A tyrosine sits on a helix in the middle of this binding site, with a leucine and a proline nearby and charged residues around them. It belongs to our target, a YCII-related domain-containing protein from the fungal order Helotiales.

Target sequence: MAEQDASPLRKFESSKMQLEWIVLVEDFPGKELERLDVRHKHVEHVEPRLDPETGVYKMGGIFLHEAPKEGEAMKIRDVASVIKANSAEEALEEVKLDPYYTHGIWDPSTIKIFPFICAVRNPGGYHVRKP

Starting nanobody: QVQLQESGGGLVQPGGSLRLSCAASGSLRSLSFVGWYRQPPGKQREWVATILDNGRLQYADSVKGRFAISRDNAKNTVYLQMNDLKPEDTAVYYCNALLSIGLSWGQGTQVTVSS

The predicted pose of the binder on its target:
Amino acid sequence: MAEQDASPLRKFESSKMQLEWIVLVEDFPGKELERLDVRHKHVEHVEPRLDPETGVYKMGGIFLHEAPKEGEAMKIRDVASVIKANSAEEALEEVKLDPYYTHGIWDPSTIKIFPFICAVRNPGGYHVRKP
Amino acid sequence: QVQLQESGGGLVQPGGSLRLSCAASGSLRSLSFVGWYRQPPGKQREWVATILDNGRLQYADSVKGRFAISRDNAKNTVYLQMNDLKPEDTAVYYCNALLSIGLSWGQGTQVTVSS
């Protein structure tokens, strides 16, 4: 029987939990129009990476400069994602493959990568409002 | 641990020129990304210029045509040539590099443009 863990320290066991990485990236200023031109390439790049079985992207979305207000335009920073990878370096290489990186949309000085252990994840696909 | 070292700052008259250097200390053989950023007095840090892994160069609108970023691969050093300097270019200039093990910032170099 494994020890009862009432302590503040929990051991990492790769057989029981998956190592993932929170990735945050912001855009260079003034890249709104160029980002729109590149968006098609970004979508094509990301789509196969969303596969539930084989894809490295486990969560993705935008993060904001401030909480949004009803009816107002969101003040977007850019992407927040959770990526399956074996190391911070591997996660960074995935970021560098994105067309937003290679076309100079993402400001690399803003990249933040944090190791992450997911405690809760709802099963299924995207939370998308359907008609 | 790799550290970045900026150099080349100083006091210059409007219209003058300076060249800033960014070199990594230690065993650095390539830079993946180098960006120049500046913090004017009393203002937030702002982006100036970038050279990406693939050689793409980018400049903030405020410095286009006046500043030029370049790279010396033999020295693993990136330069920022600043021409036609203006009082609004006064700032502490920082370089930032994306290395194989993470992001690193230098300590900064002061550029003062004063009539």

Every structure and outcome here is computed, not measured in an assay. Numbering runs sequentially along each chain, with no antibody scheme. Mutations are always in the nanobody, and each trial is compared with the parent, the best design so far.

If Leu98Met is made in CDR3, does binding suffer?

Prediction: no, it improves, and Met98 is carried forward. Leucine packs against the target's Leu92 and Tyr101, while methionine keeps only Leu92. Other contacts shift too, with the binder's Leu52 reaching the target's Pro108, so the flexible side chain may let the interface settle differently.

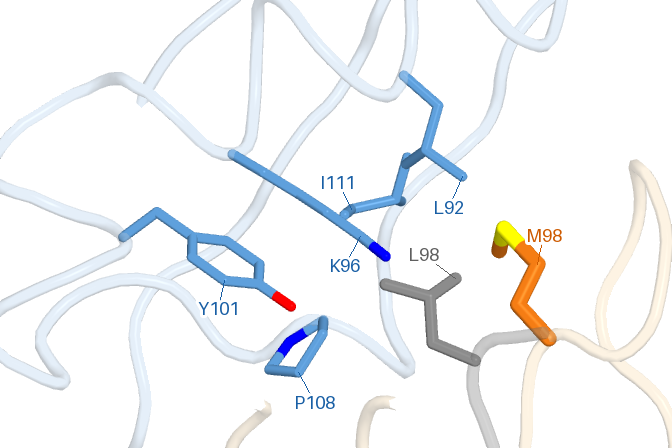
Leu98Met near the target's Leu92 and Tyr101, with the old side chain gray, the new one orange and target residues blue. The close-ups each come from a single predicted structure, whose polar contacts are dashed; some don't hold up in repeat predictions, and the text doesn't count them.

Which way does binding move with Arg56Lys + Ile101Val?

Prediction: upward, and both mutations stay. In CDR2, Lys56 still lies against the target's His103 but loses arginine's hydrogen bond to the Thr102 backbone. In CDR3, the smaller Val101 keeps isoleucine's contacts with the target's Ala88, Glu89 and Leu92. The backbone of the binder's Ser32 also gains a hydrogen bond to the target's Tyr101. Neither mutation can be credited alone.

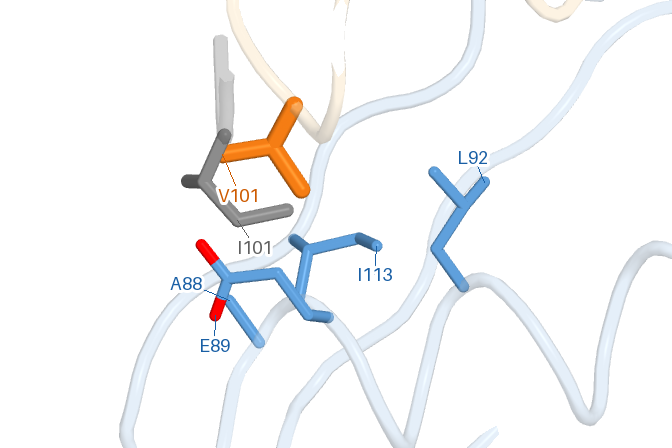
Ile101Val beside the target's Ala88, Glu89 and Leu92.

Does Phe33Leu, in CDR1, make the complex less stable?

Prediction: yes, much less. Both side chains touch the target's Pro108 and Ser109, though Ser32 loses its backbone hydrogen bond. A flat aromatic ring often stacks well on proline, and leucine may be a poor substitute.

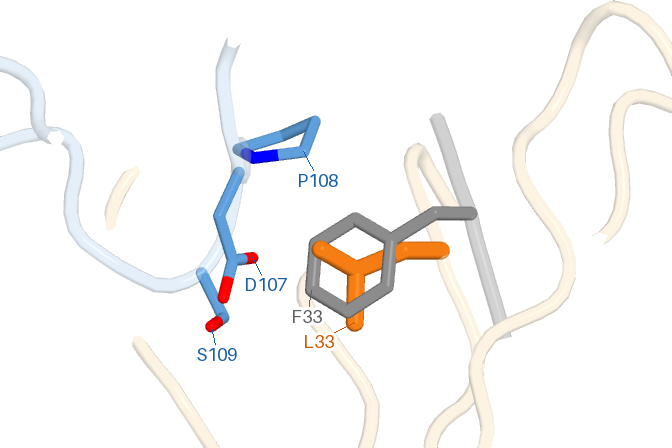
Phe33Leu beside the target's Pro108 and Ser109.

Would Gln58Val, in CDR2, hurt binding?

Prediction: no, binding strengthens, and Val58 joins the parent. Glutamine touches the target's Phe28 and Gly104 and hydrogen-bonds to Lys31. Valine keeps only Phe28, while the binder's Lys56 picks up Gly104 and its Leu52 reaches the target's Tyr101. Compact hydrophobic packing seems worth more here than the hydrogen bond.

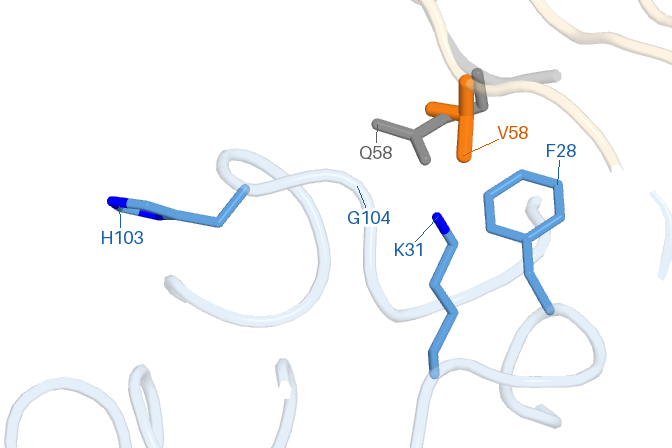
Gln58Val near the target's Phe28, Lys31 and Gly104.

Where does Ser100Ile, in CDR3, take binding?

Prediction: down. Serine hydrogen-bonds to the target's Glu89, whereas isoleucine merely rests against it. A greasy side chain is probably an unsuitable neighbor for that carboxylate.

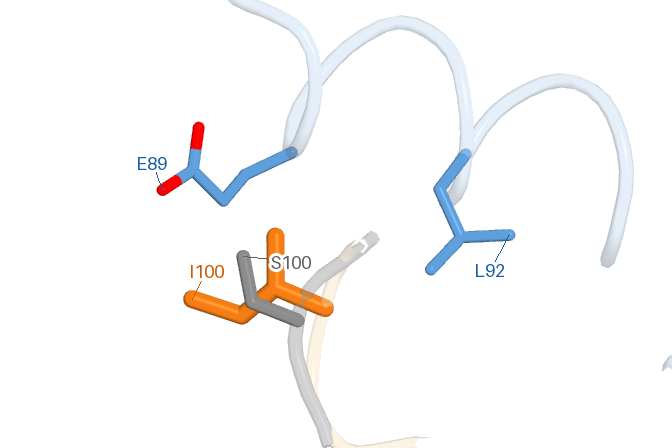
Ser100Ile beside the target's Glu89 and Leu92.

Is the association less stable with Ser100Phe?

Prediction: yes, by a wide margin. The variant has no reliable bound arrangement, so its contacts are unknown. Replacing the hydroxyl that bonds to the target's Glu89 with a bulky ring may add crowding to a polarity mismatch.

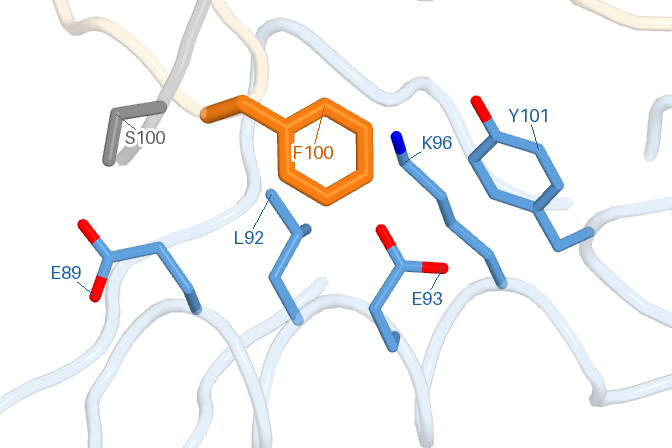
Ser100Phe laid onto the parent's pose, near the target's Glu89, Leu92 and Glu93.

Does binding suffer with Thr50Tyr, in CDR2?

Prediction: yes, severely. Tyrosine keeps threonine's contact with the target's Phe28 and extends to Pro108, but the binder's Lys56 comes off the target's Gly104. The ring may be too large for the space, so reaching more of the target need not help.

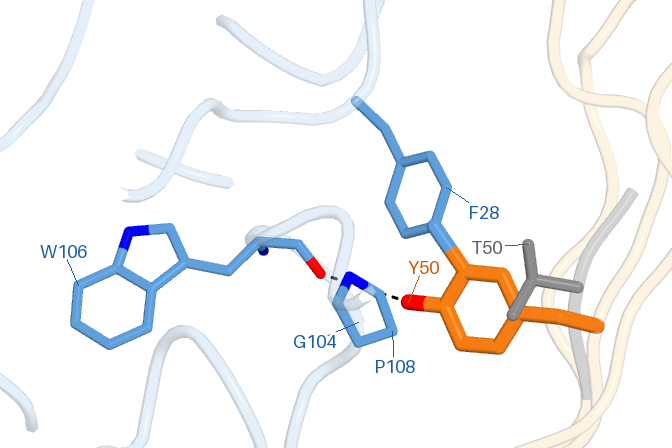
Thr50Tyr near the target's Phe28, Gly104 and Pro108.

If the parent acquires Asn96Leu, at the base of CDR3, which way does binding go?

Prediction: downward. A hydrogen bond to the target's Ser109 becomes simple packing. The binder's Phe33 also loses the target's Pro108 and Ser109, and its Leu52 loses Pro108. Asparagine may help hold this patch in register.

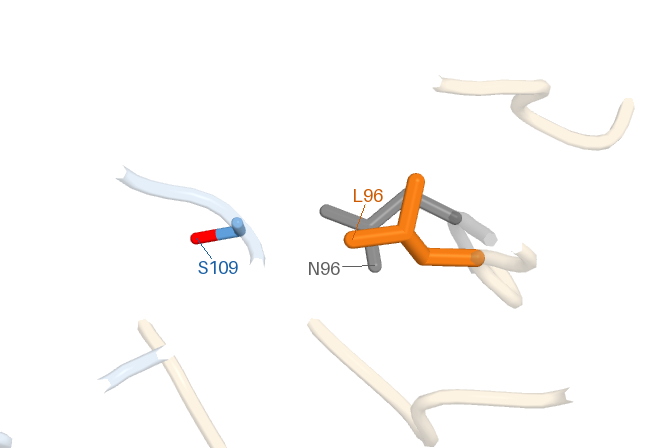
Asn96Leu beside the target's Ser109.

Does Asp53Ala, in CDR2, destabilize the complex?

Prediction: yes, greatly, and no convincing pose emerges. Aspartate forms a salt bridge with the target's Lys96 and both hydrogen-bonds to and packs against its Tyr101. Alanine offers neither charge nor a hydrogen-bonding side chain, which suggests the carboxylate is an anchor.

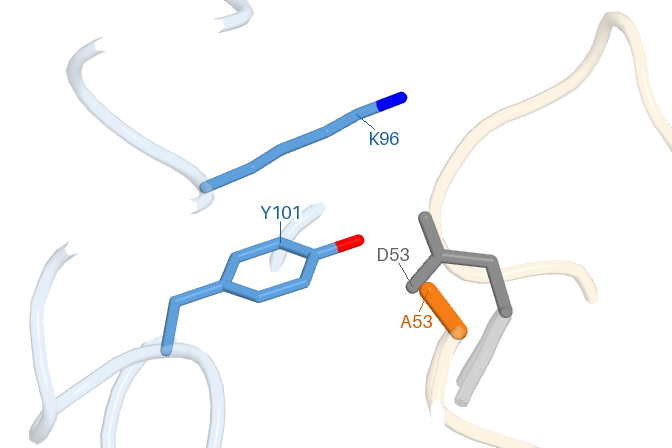
Asp53Ala laid onto the parent's pose, beside the target's Lys96 and Tyr101.

Would binding pay a price for Phe33Gln?

Prediction: yes, it weakens. Where phenylalanine sits against the target's Pro108 and Ser109, glutamine only grazes Lys96, Tyr101 and Pro108. Both replacements point to a preference for the ring, though the contacts don't explain why leucine fares worse.

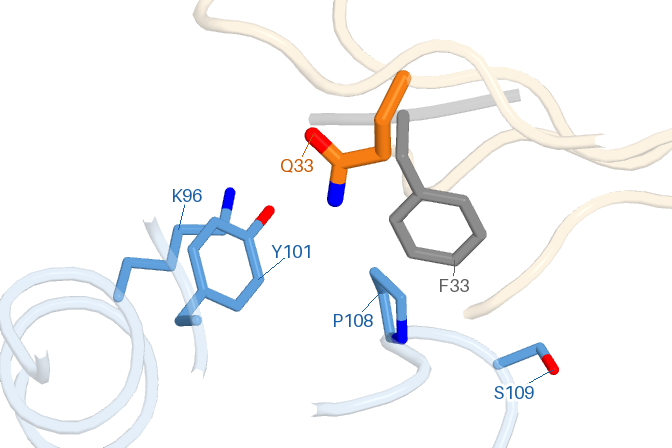
Phe33Gln near the target's Lys96, Tyr101, Pro108 and Ser109.

In which direction does Leu52Lys, in CDR2, push binding?

Prediction: steeply down, leaving no trustworthy pose. Leucine nestles against the target's Tyr101 and Pro108. Lysine would bring a charge into that largely nonpolar spot, probably at a high cost in lost hydration.

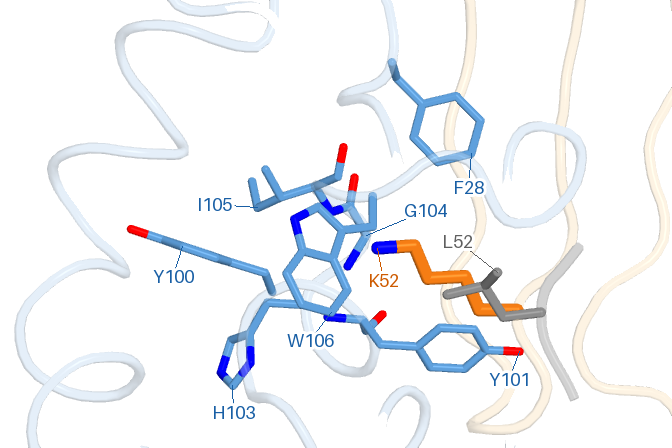
Leu52Lys laid onto the parent's pose, near the target's Phe28, Tyr101 and Trp106.

Does Leu99Lys, in CDR3, loosen the association?

Prediction: no, the complex becomes more stable, and Lys99 is kept. Neither residue touches the target consistently, so contacts don't explain the gain. Lysine may simply suit a position facing solvent.

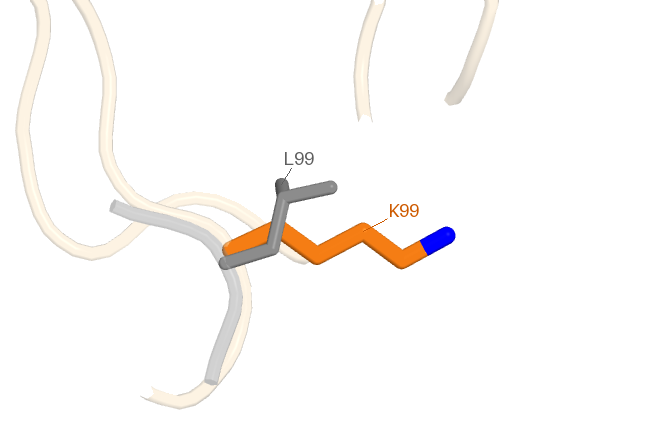
Leu99Lys, with no target residue close enough to draw.

If Ser100Lys is made, does binding suffer?

Prediction: no, it holds about steady, and the parent keeps serine. Lysine lies against the target's Glu89 without serine's hydrogen bond, so that bond seems dispensable. Taken with isoleucine and phenylalanine, this suggests that compatibility with an acidic neighbor is what matters.

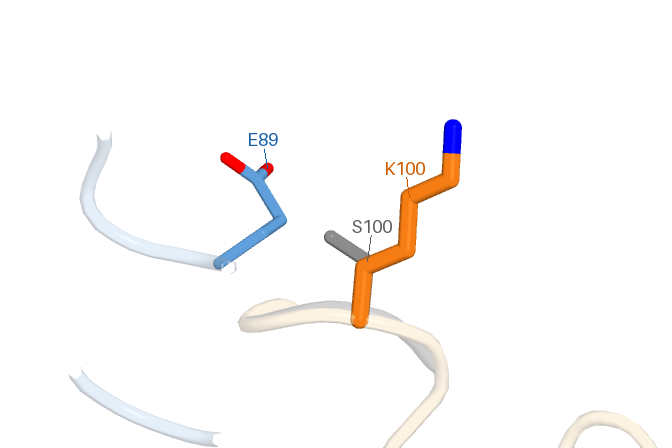
Ser100Lys beside the target's Glu89.

How does binding respond to Asn54Thr, in CDR2?

Prediction: it stays roughly flat, and the parent is unchanged. Asparagine hydrogen-bonds to the backbone of the target's Thr102, while threonine just brushes Tyr101 and Thr102. That bond apparently adds little.

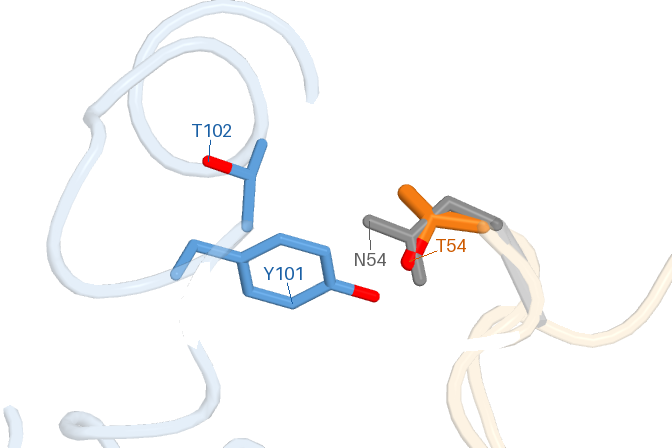
Asn54Thr near the target's Tyr101 and Thr102.

Is the complex less stable with Ser32Glu, in CDR1?

Prediction: yes, it is. Serine's hydrogen bond to the target's Lys96 becomes a salt bridge, packing on Leu92 and Lys96 is added, and the backbone bond to Tyr101 survives. But glutamate also lands near the target's Glu93, and repulsion may outweigh those gains.

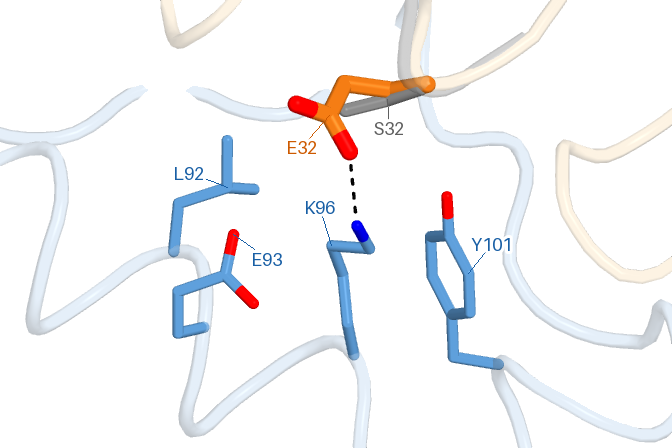
Ser32Glu among the target's Leu92, Glu93, Lys96 and Tyr101.

Does Tyr59Phe, in CDR2, harm binding?

Prediction: no, it is about the same, and tyrosine stays. Either residue hydrogen-bonds to the target's Lys31 through its own backbone, which would explain why the hydroxyl hardly matters.

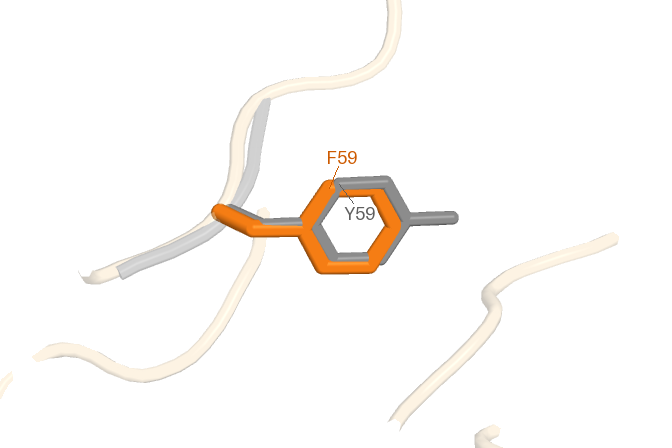
Tyr59Phe, with no target residue close enough to draw.

Which way does Met98Glu move binding?

Prediction: sharply down. Methionine's packing on the target's Leu92 gives way to a faint touch on Pro108. The binder's Asn54 and Ser100 lose their hydrogen bonds, and its Val101 leaves the target's Ala88. A charge seems ill suited to a spot that accepts leucine and methionine.

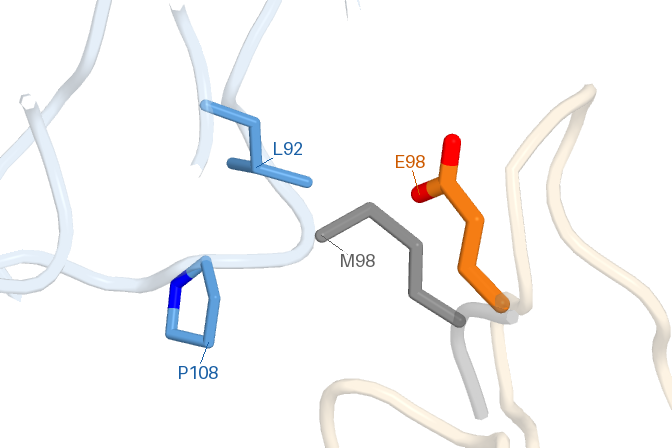
Met98Glu near the target's Leu92 and Pro108.

The best design carries Arg56Lys + Gln58Val + Leu98Met + Leu99Lys + Ile101Val. It is predicted to bind far better than the start, with a confidently modelled interface.

Final nanobody: QVQLQESGGGLVQPGGSLRLSCAASGSLRSLSFVGWYRQPPGKQREWVATILDNGKLVYADSVKGRFAISRDNAKNTVYLQMNDLKPEDTAVYYCNAMKSVGLSWGQGTQVTVSS

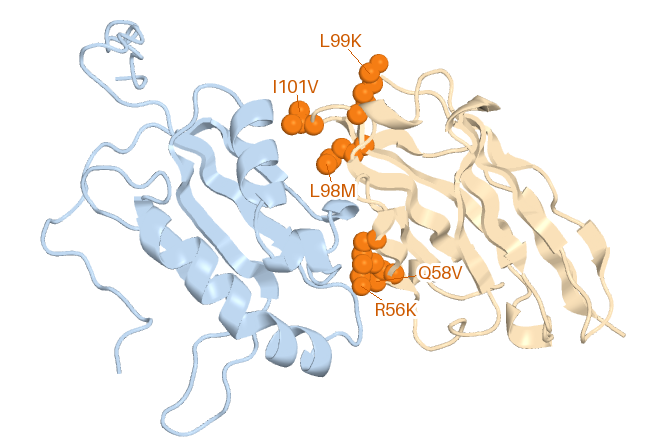
The final complex, with the target pale blue, the binder pale orange and side chains that differ from the start as orange spheres.

So what does this target want? The predictions favor a fitted hydrophobic center: the binder's aromatic Phe33 on the target's Pro108, Leu52 against Tyr101 and Pro108, and flexible Met98 on Leu92. Over the target's Phe28, they favor compact side chains such as Thr50 and Val58.

They also favor well-placed polar groups, above all the binder's Asp53 facing the target's Lys96 and Tyr101, along with Asn96 at Ser109 and a small, neutral Ser32 near Lys96. Binder position 100 takes serine or lysine beside the target's Glu89, position 99 prefers lysine to leucine, and positions 54 and 59 tolerate the conservative swaps tried.

On these predictions, the things to avoid in the binder are charges like lysine at 52 or glutamate at 98, a large ring at 50, hydrophobic side chains at 96 or 100, and an acid at 32, even one that makes a salt bridge.